Substitutions in a minibinder against dTDP-4-dehydrorhamnose 3,5-epimerase

The target was dTDP-4-dehydrorhamnose 3,5-epimerase, with the sequence: MSKENKHPQLIKGGIHADHRGQISFVNDMKFKTIERFYIISNSAENPLRAWQGHKIDNKYFYCMQGVIRVYFVKVDNWESPSKKLKVESVVLSANQSNILHIPEGYANAIESLEKDSKLISFSTLPLSRISEDEVRFENGMWAI

The starting minibinder had the sequence: SEEIEVSSLEELKEQIKKKGLDINKNVYVFPSIKDWLLFFKDKGIVIFVPPKSKGEKIVKELLK

Computed backbone of the complex, before any changes:
């Protein structure tokens, strides 16, 4: 009941810089529910990776290098989704230490805006349960 | 980060002035699939100029 109203949100962090370099941090990120992570790097020829749907998984995205635009839609029907769903987006940058939390029930698309951009994805779902969660849609399912 | 959408050169200039942004300082310009965007790194502000072809003209005129 209370989970029906979740919308993607930024978890804001900061950057501390001095003569030794920089420390980028997101201290409000909680790791108790995180089961695994992976790093996405799109090729120059394929700057868009879309559409990854997640019925159960929560994604926490962090841009560790470059600039990445993340698009997301709330999926209305997993078997036959509307093609007219609202597409929203957030820009993530290595120069702004923020995590984007995308709750369950969303599909996402990842656009690299700068060469060699890298995105860390933290996932709350163990690998053993991926088959009950993951739904891929074609790149053109929702117009960007 | 603050994200703002504009649809004309006039509106773009207005937002830059309103937000105290400096187009000669730490601004990064990226063409995206649907629009062009200006990222003012020091302020954490992104301005989007859709659609892509119109945004290209507007942004290039601004930075001329």
């Amino acid at each position: 009941m209370s989970k029906e109203n979740k919308h993607p949100q930024l978890i804001k962090g900061g950057i501390h810089a001095d003569h030794r370099g920089q420390i980028s941090f997101v201290n409000d990120m909680k790791f108790k529910t995180i089961e695994r992570f992976y790093i996405i790097s799109n090729s120059a020829e394929n700057p868009l990776r879309a559409w990854q749907g997640h019925k159960i998984d929560n994604k926490y995205f962090y841009c560790m290098q470059g600039v990445i635009r993340v698009y997301f839609v709330k999926v209305d029907n997993w078997e036959s989704p509307s093609k007219k769903l609202k597409v929203e987006s957030v820009v993530l940058s290595a120069n702004q230490s923020n995590i984007l939390h995308i709750p369950e029930g969303y599909a996402n698309a990842i656009e690299s805006l700068e060469k060699d951009s890298k995105l860390i994805s933290f996932s709350t779902l163990p690998l053993s349960r991926i088959s009950e969660d993951e739904v891929r849609f074609e790149n053109g399912m929702w117009a960007i | 980060s603050e994200e703002i959408e504009v649809s004309s050169l006039e509106e773009l200039k207005e937002q830059i002035k309103k937000k105290g942004l400096d187009i000669n300082k730490n601004v990064y310009v990226f063409p995206s699939i649907k629009d062009w965007l200006l990222f003012f790194k020091d302020k954490g502000i992104v301005i989007f100029v859709p659609p892509k072809s119109k945004g290209e003209k507007i942004v290039k005129e601004l930075l001329k």

All structures came from modelling, and the effects on binding were predicted from those structures rather than measured.

The variant L37K scored far below the starting design. Leu37, on the binder's third strand, had rested against target Leu113, and with lysine there the complex could not be modelled with confidence. Putting a charged group beside a hydrophobic side chain was the likely problem, since it would give up water and gain no polar partner.

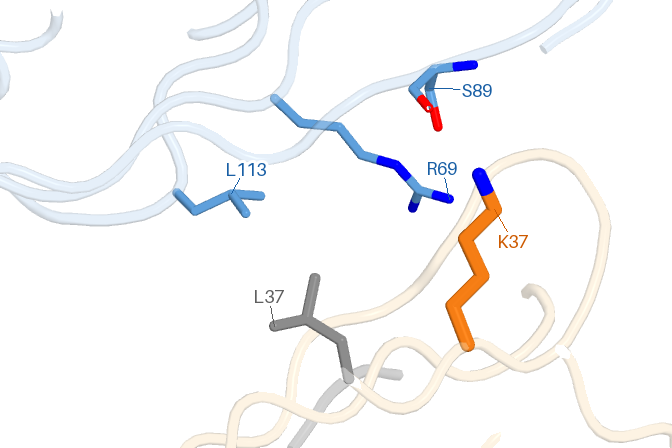
L37K laid onto the earlier pose near target Arg69, Ser89 and Leu113, with the old side chain gray, the new one orange and target residues blue. These views use one predicted model apiece and draw its polar contacts as dashes; the text follows the consensus of the predictions, so the two can differ.

S1L+G44E was strongly disfavored by the calculation. Ser1, at the binder's N-terminus, had only grazed target Leu10, Val91 and Asn98, while Gly44, on its fourth strand, just reached target Gln96. The variant had no reliable placement. There may have been little room for glutamate in place of glycine, but the effects of the two substitutions could not be separated.

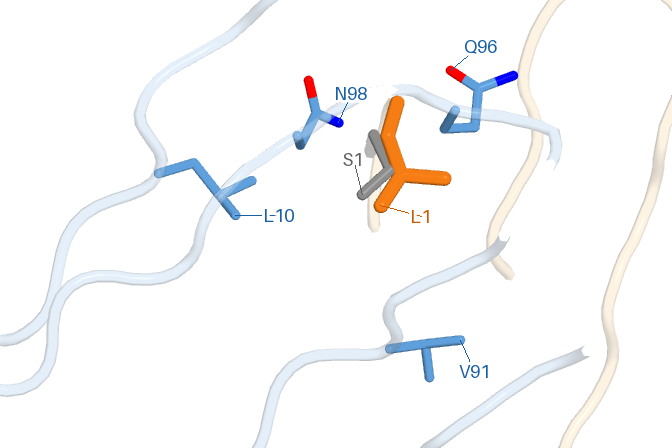
S1L superimposed on the earlier pose, with target Leu10, Val91, Gln96 and Asn98.

K41Y scored below the starting design. The binder's loop residue Lys41 had lain against target Asn95 and made a backbone hydrogen bond to target Gln96. Tyrosine could in principle keep that bond, so its bulky ring may have fitted poorly in the loop, although the resulting model was too uncertain to show this.

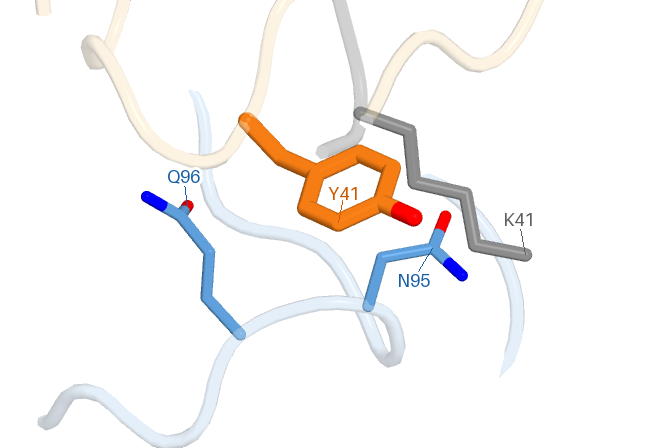
K41Y beside target Asn95 and Gln96.

V46E was computed to be highly unfavorable. Val46, on the binder's fourth strand, had made a hydrophobic contact with Val91 on a target strand, and the variant gave no dependable complex. Glutamate probably both removed that snug fit and brought a carboxylate against a nonpolar surface.

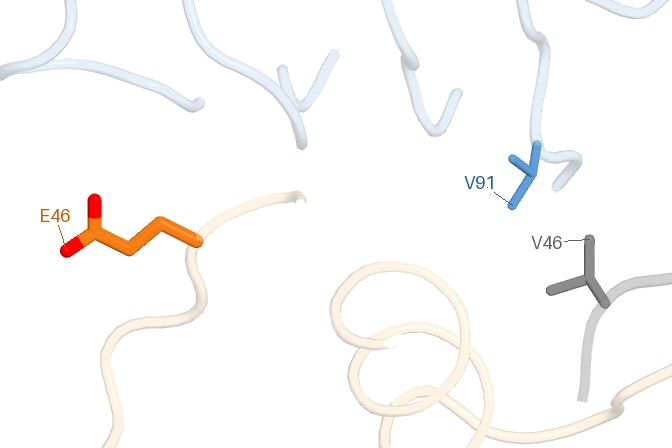
V46E overlaid on the earlier pose next to target Val91.

The calculation strongly disfavored S32W. From a binder loop, Ser32 had hydrogen-bonded to target Arg69, Tyr71 and Glu111, its small hydroxyl fitting among these polar strand residues. With tryptophan, the binder's position became uncertain. An indole ring was presumably too large for the space and unable to reproduce the bonds.

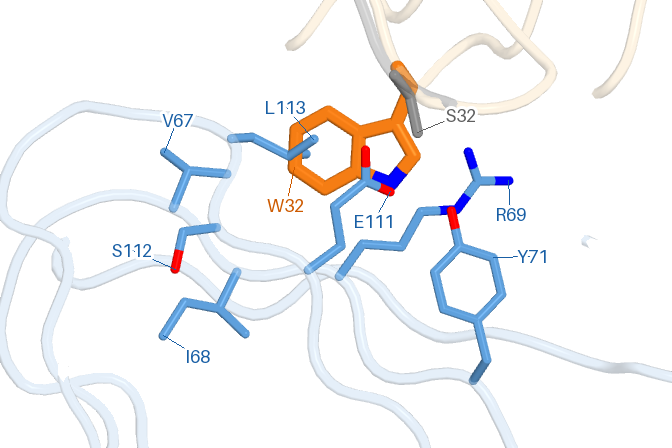
S32W laid onto the earlier pose among target residues including Arg69, Tyr71, Glu111 and Leu113.

S32P scored far below the starting design. Proline is compact, yet it too left the complex poorly defined. It has no hydroxyl to offer target Arg69, Tyr71 and Glu111, and it restricts the backbone, which suggested that this binder position depended on hydrogen bonding or loop shape as well as size.

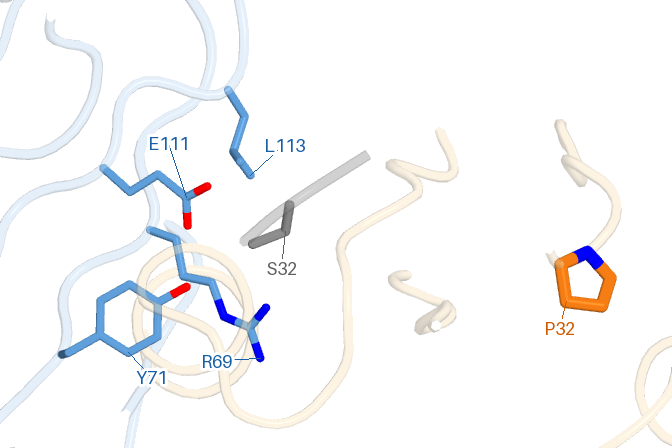
S32P superimposed on the earlier pose, with target Arg69, Tyr71, Glu111 and Leu113.

S1M scored above the starting design and became the working design. Where the binder's serine had only brushed the surface, Met1 settled against target Val91 and Gln96. The gain plausibly came from a longer, flexible, nonpolar side chain that could reach the valine and help cover it.

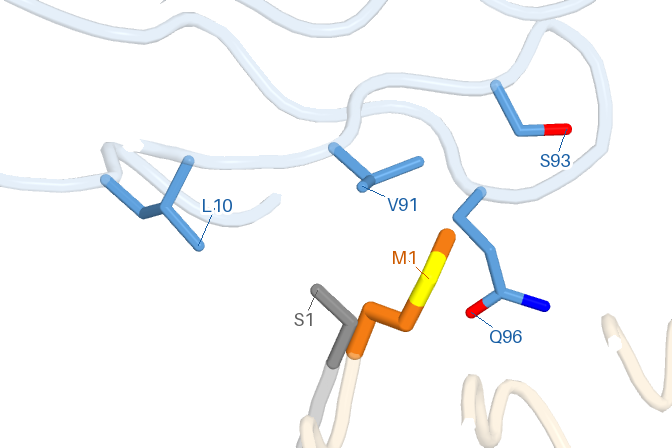
S1M with target Leu10, Val91, Ser93 and Gln96.

I33R was computed to be unfavorable relative to the working design. Like isoleucine, arginine in this binder loop contacted target Leu48, Glu111 and Ile144 and kept the backbone hydrogen bond to Glu111. It formed no salt bridge with that glutamate, however, and binder Lys34 stopped packing against target Arg69. A branched hydrocarbon seemed to suit this partly hydrophobic spot better than a long charged chain.

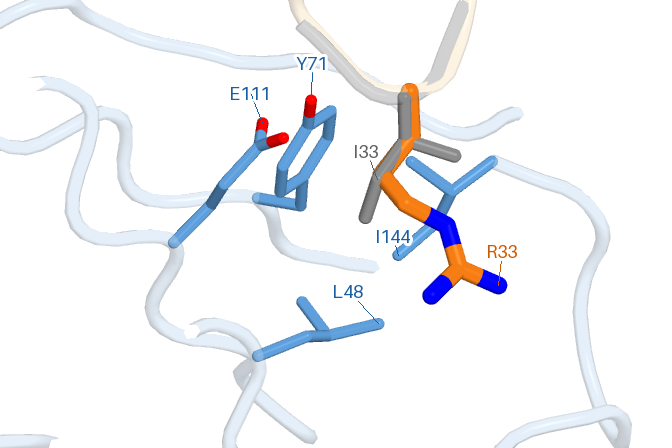
I33R among target Leu48, Tyr71, Glu111 and Ile144.

Y28K was strongly favored by the calculation and joined S1M in the working design. Tyr28, on the binder's second strand, had made no lasting contact with the target. Lys28 lay along Glu114 in a target loop and formed a salt bridge with it, the likely source of the gain. Binder Lys34 lost its packing against target Arg69 here too, so that loss alone was a poor explanation for the I33R result.

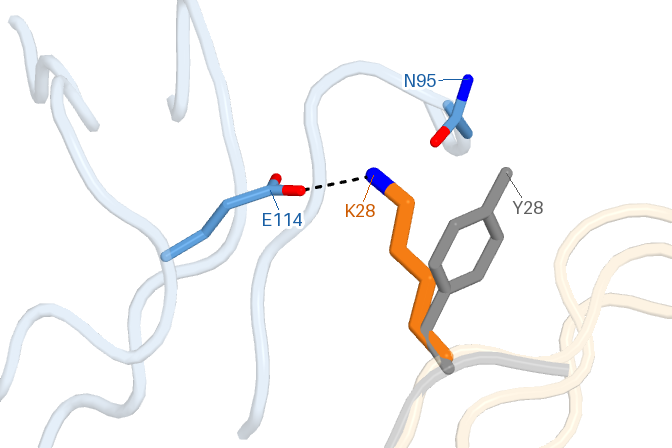
Y28K with target Asn95 and Glu114.

D22K+S32P scored far below the working design. The binder's loop residue Asp22 had no consistent partner on the target, whereas Ser32 had bonded to target Arg69, Tyr71 and Glu111. No trustworthy complex emerged. S32P had already been very costly alone and could account for the drop, leaving the effect of D22K unknown.

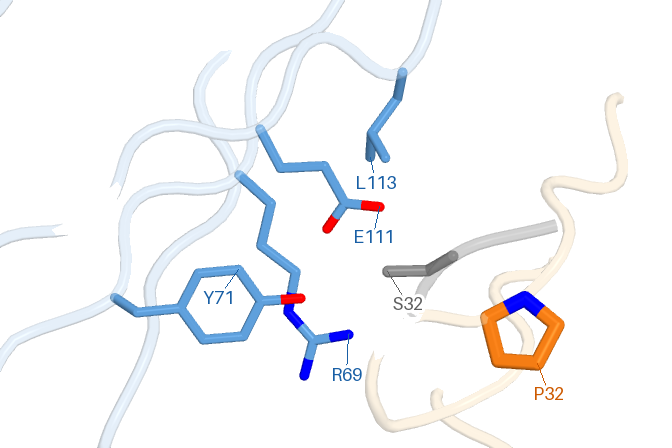
S32P from the paired variant, near target Arg69, Tyr71, Glu111 and Leu113.

S32N+D35P was computed to be very unfavorable. These substitutions fell in the same binder loop, replacing the serine hydroxyl and removing the salt bridge from Asp35 to target Arg69, and the binder could no longer be placed reliably. Asparagine can form hydrogen bonds but is longer than serine, while proline is uncharged and may have reshaped the loop. Either or both could have been responsible.

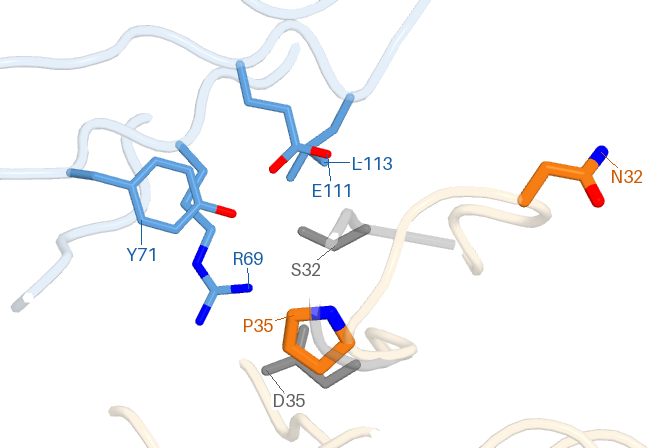
S32N+D35P overlaid on the earlier pose, with target Arg69, Tyr71, Glu111 and Leu113.

The calculation heavily disfavored M1R+K28N. The binder gave up the methionine that lay against target Val91 and Gln96, along with the lysine that paired with target Glu114, and its predicted placement was doubtful. Arginine would bring charge to the valine, and asparagine cannot form a salt bridge, but the share due to each was unresolved.

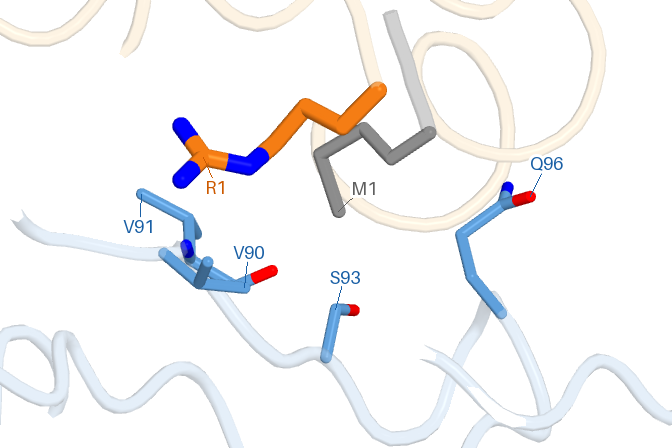
M1R laid onto the earlier pose beside target Val90, Val91, Ser93 and Gln96.

S32P, now made alone in the design carrying Met1 and Lys28, scored far below it. Once more there was no convincing complex. The contacts added elsewhere on the binder evidently could not make up for losing the serine that linked it to target Arg69, Tyr71 and Glu111.

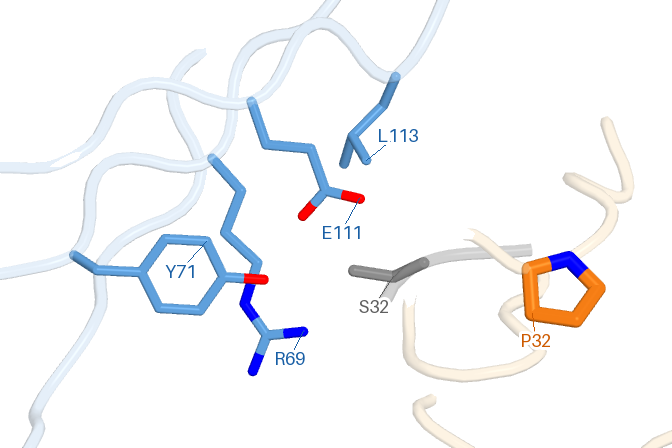
S32P with target Arg69, Tyr71, Glu111 and Leu113.

K34I was disfavored by the calculation. The binder's loop residue Lys34 had touched target Ile144 while sitting near the positive charge of target Arg69. Isoleucine kept the Ile144 contact and removed the apparent repulsion, so the contacts did not explain the result. A pair of like charges in a model was not, by itself, a reliable sign that a replacement would help.

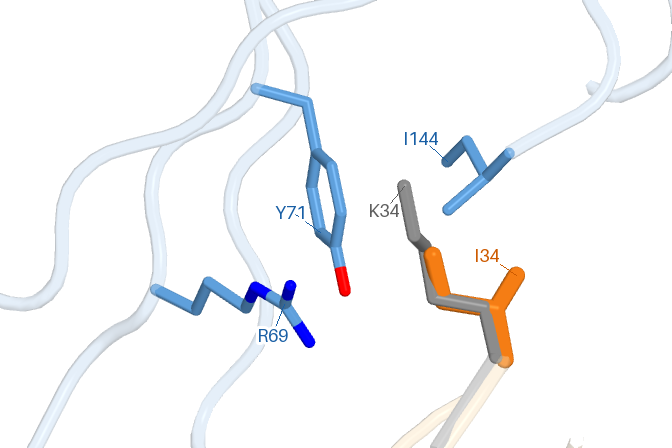
K34I near target Arg69, Tyr71 and Ile144.

F30Y+I33R scored below the working design. On the binder's second strand, Tyr30 kept phenylalanine's contacts with target Val67, Leu113 and Glu114 and added a hydrogen bond to Glu114. Binder Arg33 retained its contacts with target Leu48 and Glu111 but lost Ile144. Nearby, binder Lys28 no longer lay along Glu114, and binder Lys34 left the vicinity of target Arg69 and met target Tyr71. Because I33R had been unfavorable alone, this variant did not establish whether the tyrosine helped or hurt.

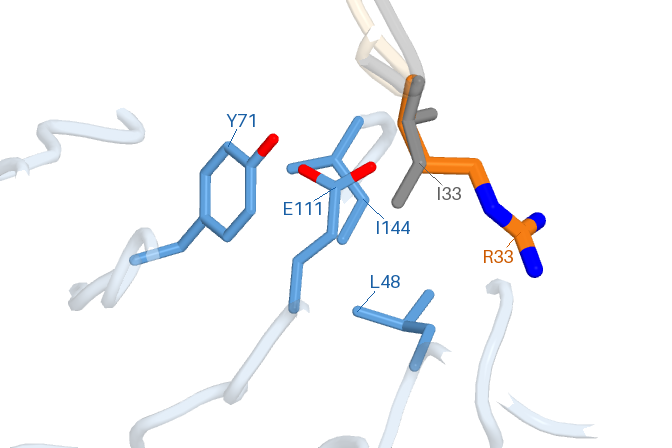
I33R from the paired variant, with target Leu48, Tyr71, Glu111 and Ile144.

F39Y was computed to be favorable and was carried forward with S1M and Y28K. The ring on the binder's third strand still rested on target Val67 and Ser93, but it now also reached Gln96 and hydrogen-bonded to Ser93 and Gln96. Binder Lys34 also regained its packing against target Arg69. The added hydroxyl probably helped by engaging polar neighbours while preserving the existing aromatic fit.

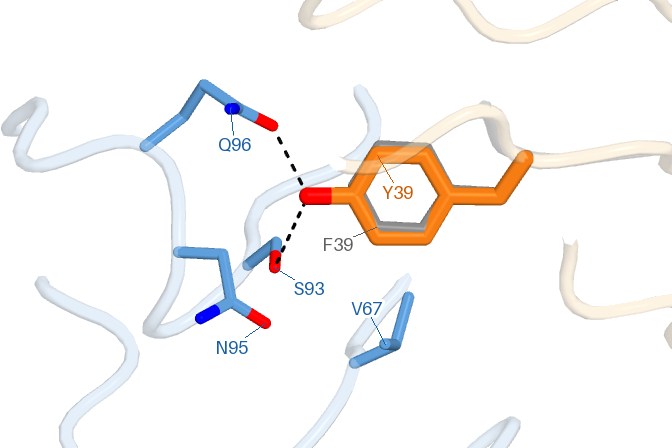
F39Y among target Val67, Ser93, Asn95 and Gln96.

L37E scored far below the updated working design. In that design, binder Leu37 made only glancing contact with target Arg69, Val91 and Leu113, yet glutamate left the complex without a well-defined arrangement. With both charges now strongly disfavored here, the likeliest reading was that the position lay in largely nonpolar surroundings, where burying a charge was costly even with Arg69 nearby.

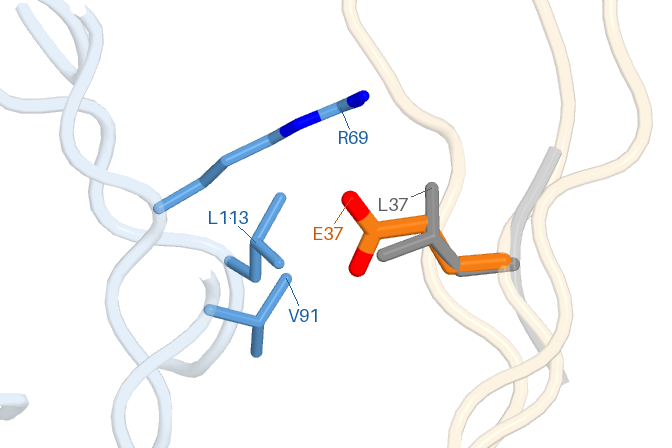
L37E superimposed on the earlier pose, with target Arg69, Val91 and Leu113.

M1E was computed to be highly unfavorable. Binder Met1 had sat against target Val91, whereas glutamate merely skimmed target Lys12, Val91, Leu92, Gln96 and Asn98. Packing was also lost between binder Lys28 and target Glu114, and between binder Tyr39 and target Gln96. This fitted the idea that methionine supplied a useful nonpolar contact, perhaps one that also steadied the rest of the interface.

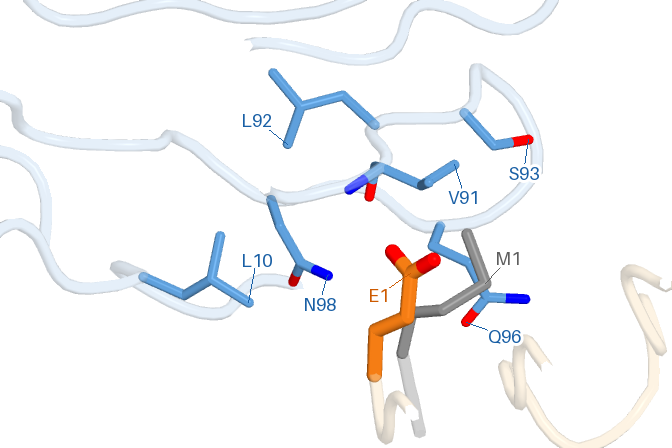
M1E with target Leu10, Val91, Leu92, Ser93, Gln96 and Asn98.

K41P+F48K scored above the working design, and both substitutions were kept. In the binder loop, Pro41 preserved the contact with target Asn95 and the backbone hydrogen bond to target Gln96. On the fourth strand, Lys48 gave up phenylalanine's packing against target Arg69 and Val91 and put a positive charge near that arginine, while binder Glu3 gained a contact with Val91. The contacts did not readily explain the improvement. Proline may have stiffened the loop in a suitable shape, but neither substitution was tested alone.

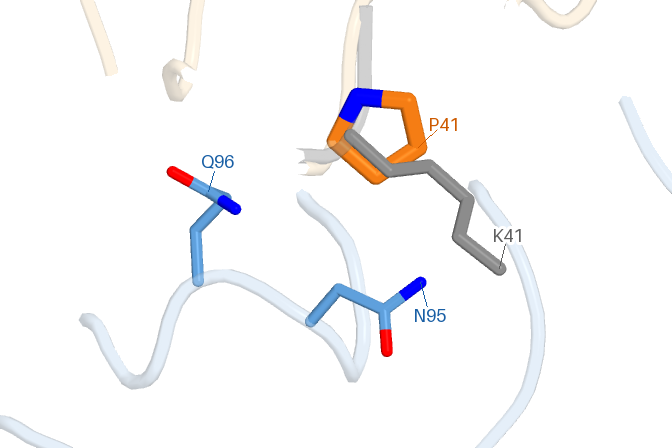
K41P beside target Asn95 and Gln96.

The best design overall carried S1M+Y28K+F39Y+K41P+F48K. It scored far above the starting design, and its interface was predicted with confidence. Its sequence was: MEEIEVSSLEELKEQIKKKGLDINKNVKVFPSIKDWLLYFPDKGIVIKVPPKSKGEKIVKELLK

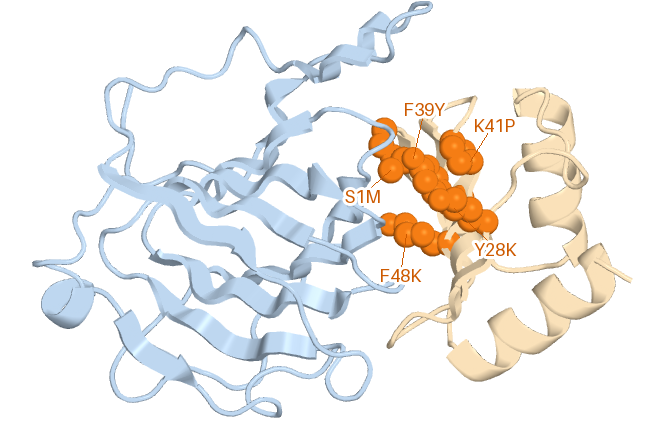
The whole final complex, with the target pale blue, the binder pale orange and the side chains that differ from the start as orange spheres.

Taken together, the predictions favored a binder loop fitted closely to target Arg69, Tyr71 and Glu111. That meant a small hydroxyl at binder position 32, with isoleucine at 33 against target Leu48 and Ile144, and lysine in preference to isoleucine at 34. Binder Asp35 supplied a salt bridge to Arg69, although its contribution was never isolated.

Around target Val91 and Leu113, the calculation preferred nonpolar side chains: methionine at binder position 1, leucine at 37 and valine at 46. The best design also retained binder Phe30 over target Val67 and Leu113, and binder Glu3 hydrogen-bonded to the Val91 backbone. Polar additions were favored where they found a partner, namely lysine at binder position 28 for target Glu114 and tyrosine at 39 for target Ser93 and Gln96. Binder Pro41 and Lys48 were supported only as a pair.

For predicted binding, the binder substitutions to avoid were tryptophan or proline at position 32, a charge of either sign at 37, and glutamate at 1 or 46, with smaller penalties for arginine at 33, isoleucine at 34 and tyrosine at 41.